# Mutating a nanobody against the antitoxin GhoS

The starting design is a 125-residue nanobody that sits on helices and a neighbouring strand of GhoS, a type V toxin-antitoxin system endoribonuclease antitoxin from Burkholderiaceae. All structures and binding effects here come from computation, not laboratory measurement.

Target sequence, possibly a single domain: MAQFLTRVELHNATAADYEKLHTAMQQQKFSRTIPDDSGVRYHLPTAEYYSHGEIAANDVLELAKAAVRSIGKTASIITCNWTQAQWNGLPRA

Starting nanobody: QVQLQESGGGLVQAGGSLRLSCAASGRTDSIFKMGWFRQAPGKEREFVATIYLGGGSTYYTDSVKGRFTISRDNAKNTVYLQMNSLKPDDTAVYYCAAKILYFGDSTSHSLRRYWGQGTQVTVSS

Predicted starting complex, target first:
């Protein structure tokens, strides 16, 4: 099962646009929390999203692009398929 | 369940053109992307082109770039492959493929692939 981190930076956007983005990403089954190895979840930084599945990174990117289109914006987006993630300073969800 | 029906194959001289069609029926509202693969006798099935139905992004294998164009007709759930400047090496059975996106019980993404029956393209020298 592959795991992904996706970061979205909206172009020409307000804080209200980012709230719309969060809703649109959730509708595409991205999460604003990331699980550790024990399943405990932590809140990701703003506009970073976790997902997983039997899917290629390019297909995950296309899902994120669909979310951005649905709110009428363009964005810079990166999706990483990762095998190990480490973090500091993330609040527990 | 999705069914895919290809059409438009045939015999054509090198340098010629063909347009393949793939009509999707059944549960088409969940189709995430559609595309074309081909298989020459004695060879593995190879990727040719794909189109994402959400935003229209297209991708091609290197050997067909600039010669083949994938497109869609939203009103008909149909994807086309316009094949120009055909070469004998393009001879193959061309298969339409569709991938259906599932959202799992958790926050997971899964794709399932469906195939058409194939249509023969033969390019004579």
């Amino acid at each position: 099962m592959a795991q992904f981190l996706t970061r979205v930076e909206l172009h020409n956007a307000t804080a209200a646009d980012y709230e719309k983005l969060h809703t649109a990403m959730q509708q595409q089954k991205f999460s604003r929390t990331i699980p550790d190895d024990s399943g405990v979840r932590y809140h990701l930084p703003t506009a970073e999203y976790y997902s997983h599945g039997e899917i290629a990174a390019n297909d995950v990117l296309e899902l994120a692009k669909a979310a951005v289109r649905s709110i009428g914006k363009t964005a810079s987006i990166i999706t990483c398929n990762w095998t190990q993630a480490q973090w500091n300073g993330l609040p527990r969800a | 369940q999705v069914q895919l029906q290809e059409s438009g194959g045939g015999l054509v001289q090198a340098g010629g053109s063909l347009r393949l069609s793939c009509a999707a029926s059944g549960r088409t509202d969940s189709i995430f992307k559609m595309g074309w693969f081909r298989q020459a006798p004695g060879k593995e099935r190879e990727f040719v082109a794909t189109i994402y139905l959400g935003g229209g992004s297209t991708y091609y294998t290197d050997s067909v770039k600039g010669r083949f164009t994938i497109s869609r007709d939203n009103a008909k759930n149909t994807v086309y492959l316009q094949m120009n400047s055909l070469k004998p090496d393009d001879t193959a059975v061309y298969y339409c493929a569709a991938k259906i996106l599932y959202f799992g019980d958790s926050t997971s993404h899964s794709l399932r692939r469906y195939w058409g029956q194939g249509t023969q393209v033969t390019v004579s020298s």

Numbering runs sequentially along each chain, without an antibody scheme. In CDR1, F32 rests on target D59 and L63, and K33 forms a salt bridge with that aspartate. In CDR2, Y52, S57 and Y59 hydrogen-bond along the target helix carrying N58, D59, E62 and K65. CDR3 covers target Q28, K29, I55 and L63 and pairs its backbone with target H52 and E54.

Each round mutates the template, meaning the best design so far.

## Round 1: S110->F

The S110->F mutation is predicted to enhance affinity. The CDR3 serine only grazes target E54, whereas phenylalanine lies against both E54 and M1. The ring probably covers surface that serine is too small to reach. This mutant becomes the template.

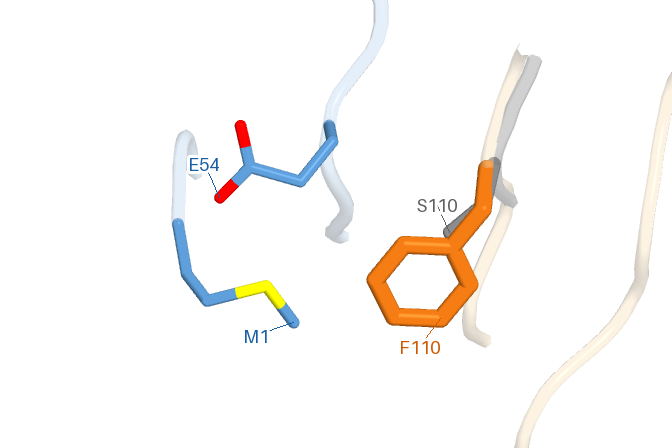
S110->F beside target M1 and E54, with the old side chain gray, the new one orange and target residues blue. Each close-up shows one of several predicted models, with close polar atoms joined by dashes; the text follows the consensus of the predictions, so the two can differ.

## Round 2: Y52->R, G55->L, F110->V

With Y52->R, G55->L and F110->V, predicted binding is greatly diminished. R52 forms a salt bridge with target E62 but gives up tyrosine's hydrogen bonds to target N58 and D59. Binder S57 and Y59 lose theirs too. L55 leans on target R69, while V110 no longer reaches target M1. The new ion pair seems poor compensation, and the template stays.

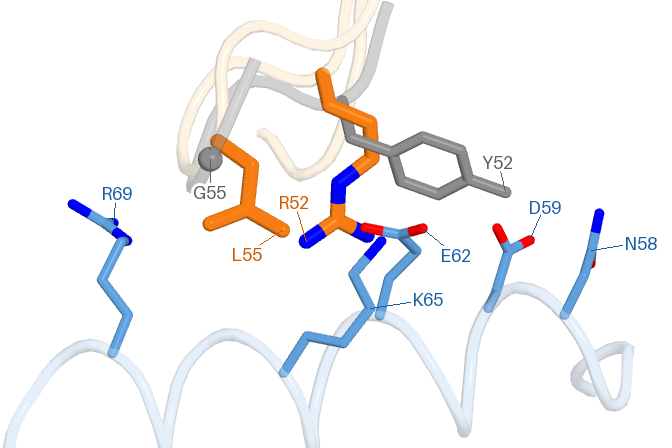
Y52->R and G55->L with target N58, D59, E62, K65 and R69.

## Round 3: G55->R, L101->H, F103->W

Bearing G55->R, L101->H and F103->W, the binder is expected to bind far less strongly. In the template, G55 lies near target R69, L101 rests on target L63 and F103 on target K29. The mutant cannot be placed reliably, so there are no new contacts to explain the result. It is discarded.

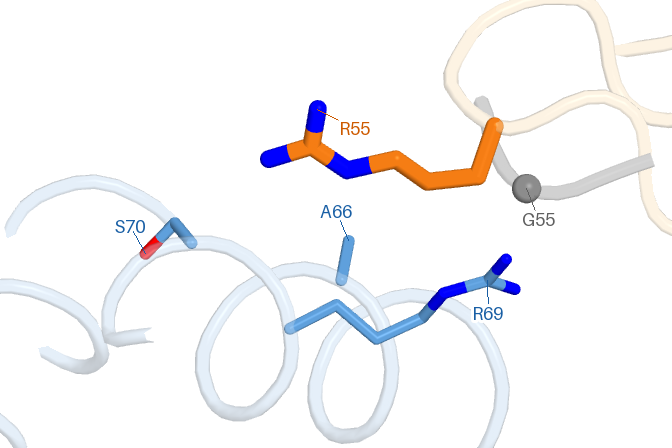
G55->R with target A66, R69 and S70.

## Round 4: Y52->Q, S57->H, L111->R

With Y52->Q, S57->H and L111->R, the modelled binder holds the target much less firmly. Q52 hydrogen-bonds to target E62 instead of N58 and D59, and H57 finds no stable partner. R111 and binder K99 form salt bridges with target D59, while binder K33 loses its own. Charges appear to trade places as the CDR2 network frays. The template is unchanged.

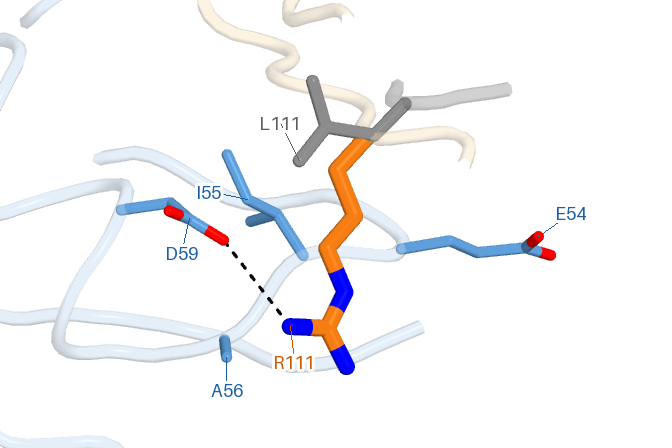
L111->R with target E54, I55, A56 and D59.

## Round 5: K33->R, G55->R, S106->L

The combination K33->R, G55->R and S106->L is computed to reduce affinity. R33 keeps the salt bridge with target D59, and L106, like serine, only brushes target K29. R55 brings positive charge against target R69, a plausible source of repulsion. Binder G54 loses its hydrogen bond to that arginine, and binder S57 its bond to target K65. None of these mutations is kept.

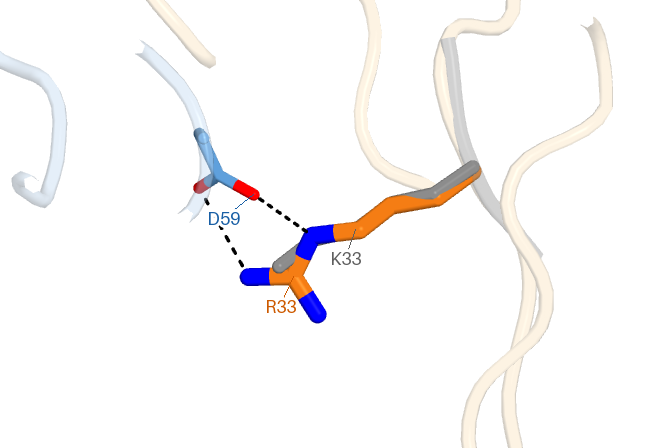
K33->R with target D59.

## Round 6: Y59->D, S106->G, F110->N

Predicted binding is diminished with Y59->D, S106->G and F110->N. The short, acidic replacement for Y59 cannot donate tyrosine's hydrogen bond to target E62, and binder S57 also lets go of E62. N110 hydrogen-bonds to the backbone of target E54 but gives up the ring's packing. G106 remains peripheral. Either loss could matter, and the template stands.

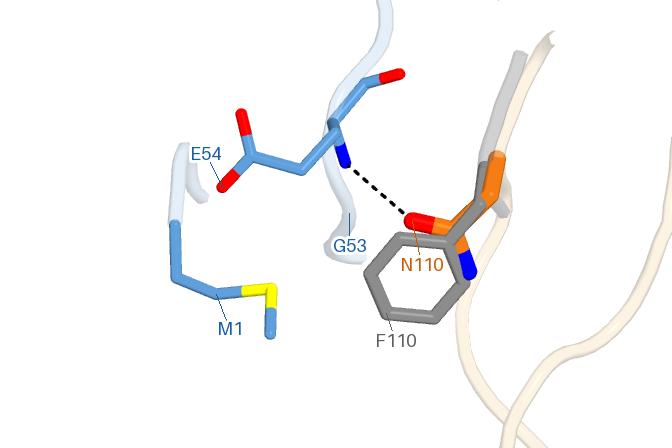
F110->N with target M1, G53 and E54.

## Round 7: Y59->I, S108->T, L111->K

Carrying Y59->I, S108->T and L111->K, the binder is predicted to bind far more weakly. I59 has no hydroxyl to offer target E62. K111 gains a salt bridge with target D59 but loses the backbone pairing with target E54, and T108 adds a hydrogen bond to target H52. The new polar contacts apparently do not offset the losses, so the template stays.

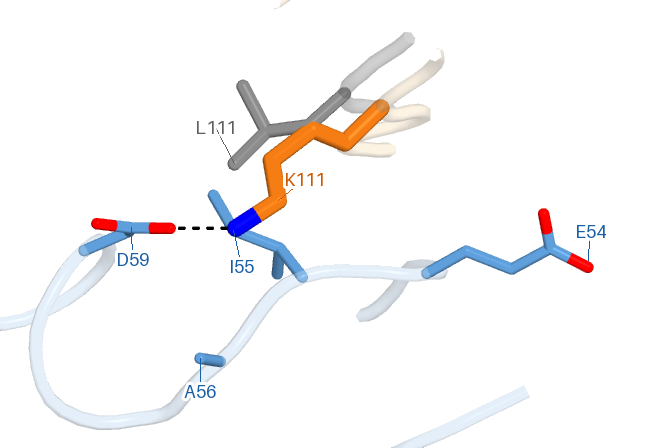
L111->K with target E54, I55, A56 and D59.

## Round 8: H109->I

With H109->I, the binder is expected to hold the target less firmly. Isoleucine keeps the backbone pairing and still rests on target K29, I55 and L63, but cannot make histidine's hydrogen bond to the backbone of target Q28. Binder L101 and S108 also lose packing. This lone mutation suggests the site needs a polar anchor as well as bulk. Histidine stays.

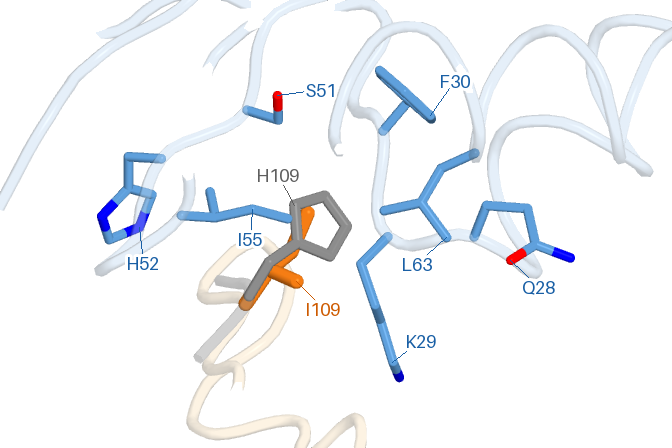
H109->I with target Q28, K29, F30, S51, H52, I55 and L63.

## Round 9: F32->L, S106->D, T107->D

Together, F32->L, S106->D and T107->D are predicted to enhance affinity. L32 keeps phenylalanine's contacts with target D59 and L63. D107 leaves threonine's partners, target S31 and H52, for a salt bridge with target K29. D106, replacing a peripheral serine, lies against target H52 and makes a backbone hydrogen bond to it. Charge complementarity may help, though no mutation is isolated. All three enter the template.

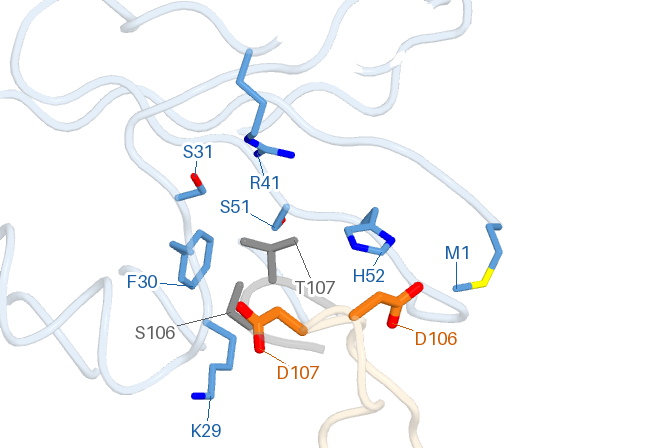
T107->D and S106->D with target M1, K29, F30, S31, R41, S51 and H52.

## Round 10: G55->V, H109->I, L111->M

With G55->V, H109->I and L111->M, computed binding is diminished. V55 trades glycine's backbone hydrogen bond to target R69 for packing on target K65 and A66. M111 stays on target I55, leaves target D59 and pairs with the backbone of target E54. I109 again forfeits the bond to target Q28, making it the likeliest cause given round 8. The template is retained.

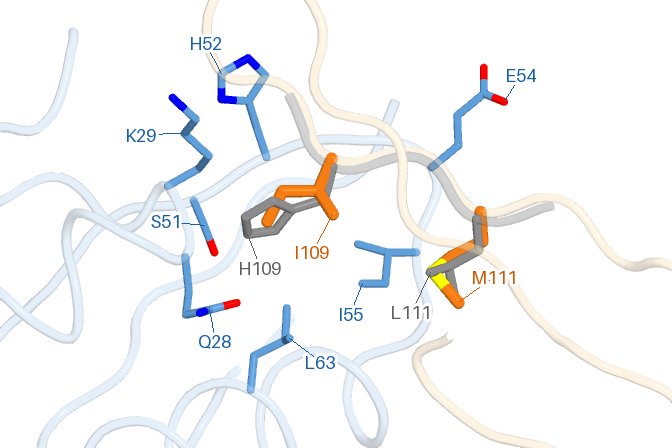
H109->I and L111->M with target Q28, K29, S51, H52, E54, I55 and L63.

## Round 11: Y52->V, F103->Y, D107->I

Bearing Y52->V, F103->Y and D107->I, the binder is expected to bind much less strongly. V52 touches target E62 but cannot bond to target N58 or D59, and binder S57 loses its hydrogen bonds. Y103 and I107 both rest on target K29, without the salt bridge. Polar contacts vanish from CDR2 and CDR3 alike, which may explain the large drop. The mutant is dropped.

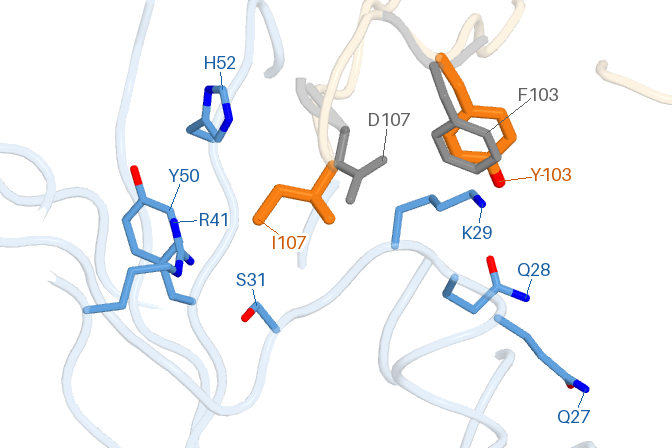
D107->I and F103->Y with target Q27, Q28, K29, S31, R41, Y50 and H52.

## Round 12: S57->L, D106->N, S108->E

With S57->L, D106->N and S108->E, the modelled binder holds the target less firmly. L57 lacks the hydroxyl that bonds to target E62 and K65. N106 keeps the backbone bond to target H52 but loses the packing. E108 extends serine's reach to target M1 and G53, yet sits near target E54, where repulsion is plausible. The template stays.

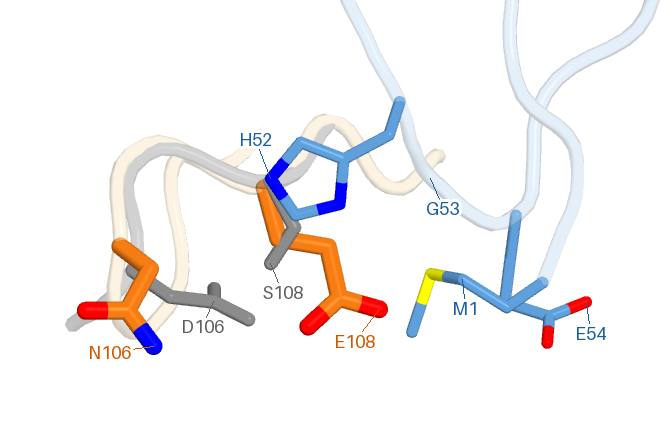
S108->E and D106->N with target M1, H52, G53 and E54.

## Round 13: Y52->N, F103->W, D107->V

The set Y52->N, F103->W and D107->V is computed to reduce affinity sharply. N52, though polar, seems too short to reproduce tyrosine's bonds, and binder S57 and Y59 release target E62. W103 keeps target K29 but leaves Q28, and V107 cannot form the salt bridge. Once more, replacing Y52 accompanies wider disruption in CDR2. Nothing is carried forward.

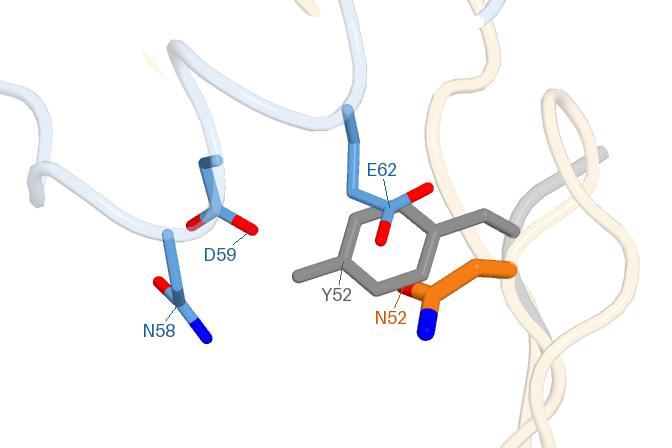
Y52->N with target N58, D59 and E62.

## Round 14: D106->S, D107->E, S108->Y

Predicted binding is diminished with D106->S, D107->E and S108->Y. S106 loses its hold on target H52. The longer E107 moves its salt bridge from target K29 to R41 and settles against target S31, Y50 and H52, while Y108 spreads onto target M1 and G53. With so much gained, the contacts do not clearly explain the decline. The template stands.

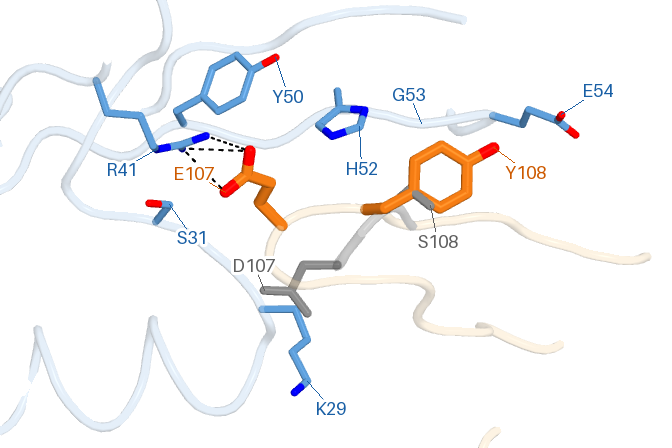
D107->E and S108->Y with target K29, S31, R41, Y50, H52, G53 and E54.

## Round 15: G54->A, G55->V, L111->M

Carrying G54->A, G55->V and L111->M, the binder is predicted to bind more strongly. A54 takes over the backbone hydrogen bond to target R69 from binder G55, and V55 rests on target K65 and A66. M111 keeps target I55 but leaves D59. Replacing glycines may stiffen CDR2 while adding packing. The last two mutations also appear in round 10, which strengthens the suspicion of H109->I there. This becomes the template.

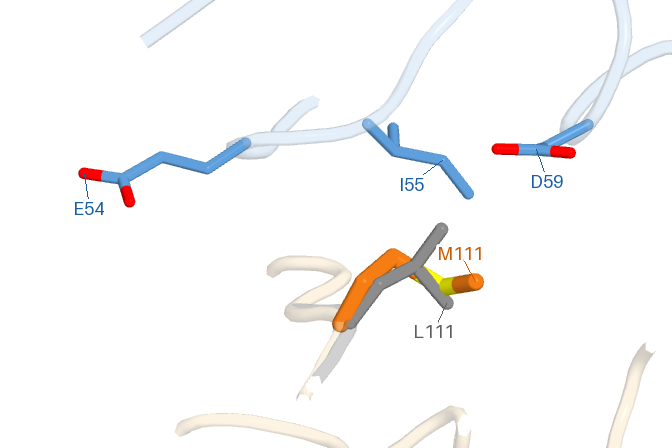
L111->M with target E54, I55 and D59.

## Round 16: L32->M

With L32->M, the binder is expected to hold the target about as firmly. Methionine, like leucine, rests on target D59 and L63, and binder V55 gains a backbone hydrogen bond to target R69. Either nonpolar side chain seems to suit this spot. The template keeps leucine.

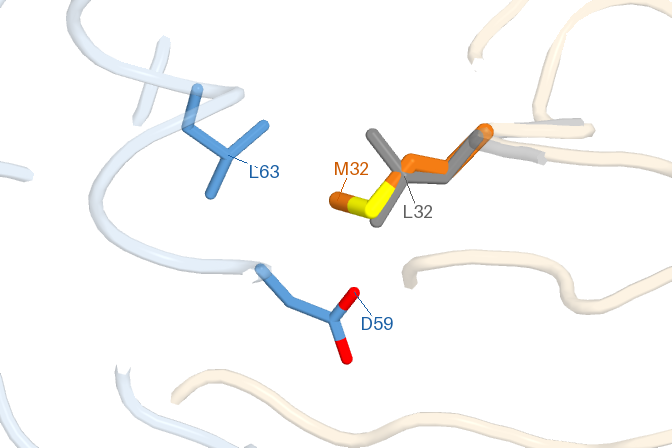
L32->M with target D59 and L63.

## The best design

The round 15 template is best overall, with a confidently modelled interface and far better predicted binding than the start. It carries F32->L, G54->A, G55->V, S106->D, T107->D, S110->F and L111->M.

Its sequence: QVQLQESGGGLVQAGGSLRLSCAASGRTDSILKMGWFRQAPGKEREFVATIYLAVGSTYYTDSVKGRFTISRDNAKNTVYLQMNSLKPDDTAVYYCAAKILYFGDDDSHFMRRYWGQGTQVTVSS

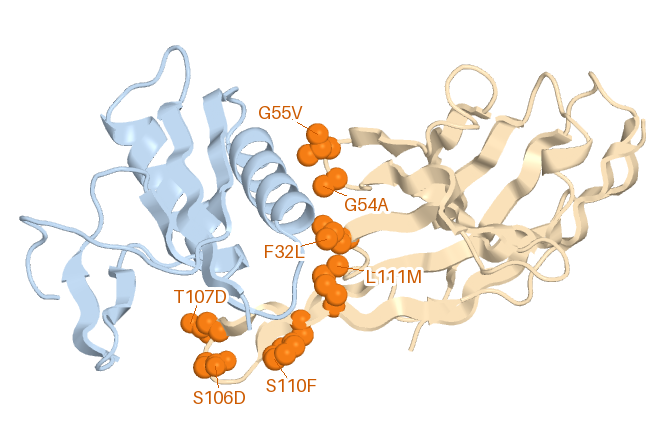
The whole final complex, with the target pale blue, the binder pale orange and side chains that differ from the start as orange spheres.

## What GhoS wants from a binder

Along the target helix from N58 to K65, the predictions favor the hydroxyl groups of binder Y52, S57 and Y59, with binder K33 opposite target D59. Every design replacing Y52 fares far worse, although always with other mutations present. Small nonpolar side chains suit binder positions 54 and 55, and leucine or methionine suits position 32.

In CDR3, the firmest evidence supports H109, anchored to the backbone of target Q28, and F110, covering target M1 and E54. The predictions also favor the design with aspartates at 106 and 107, facing target H52 and K29, and nonpolar residues at 101, 103 and 111, against target L63, K29 and I55 respectively.

They argue against stripping the CDR2 hydroxyls, putting positive charge at binder position 55 or 111, and placing negative charge near target E54. These warnings rest on combined mutations, but they suggest that a new salt bridge seldom repays a disrupted hydrogen-bond network.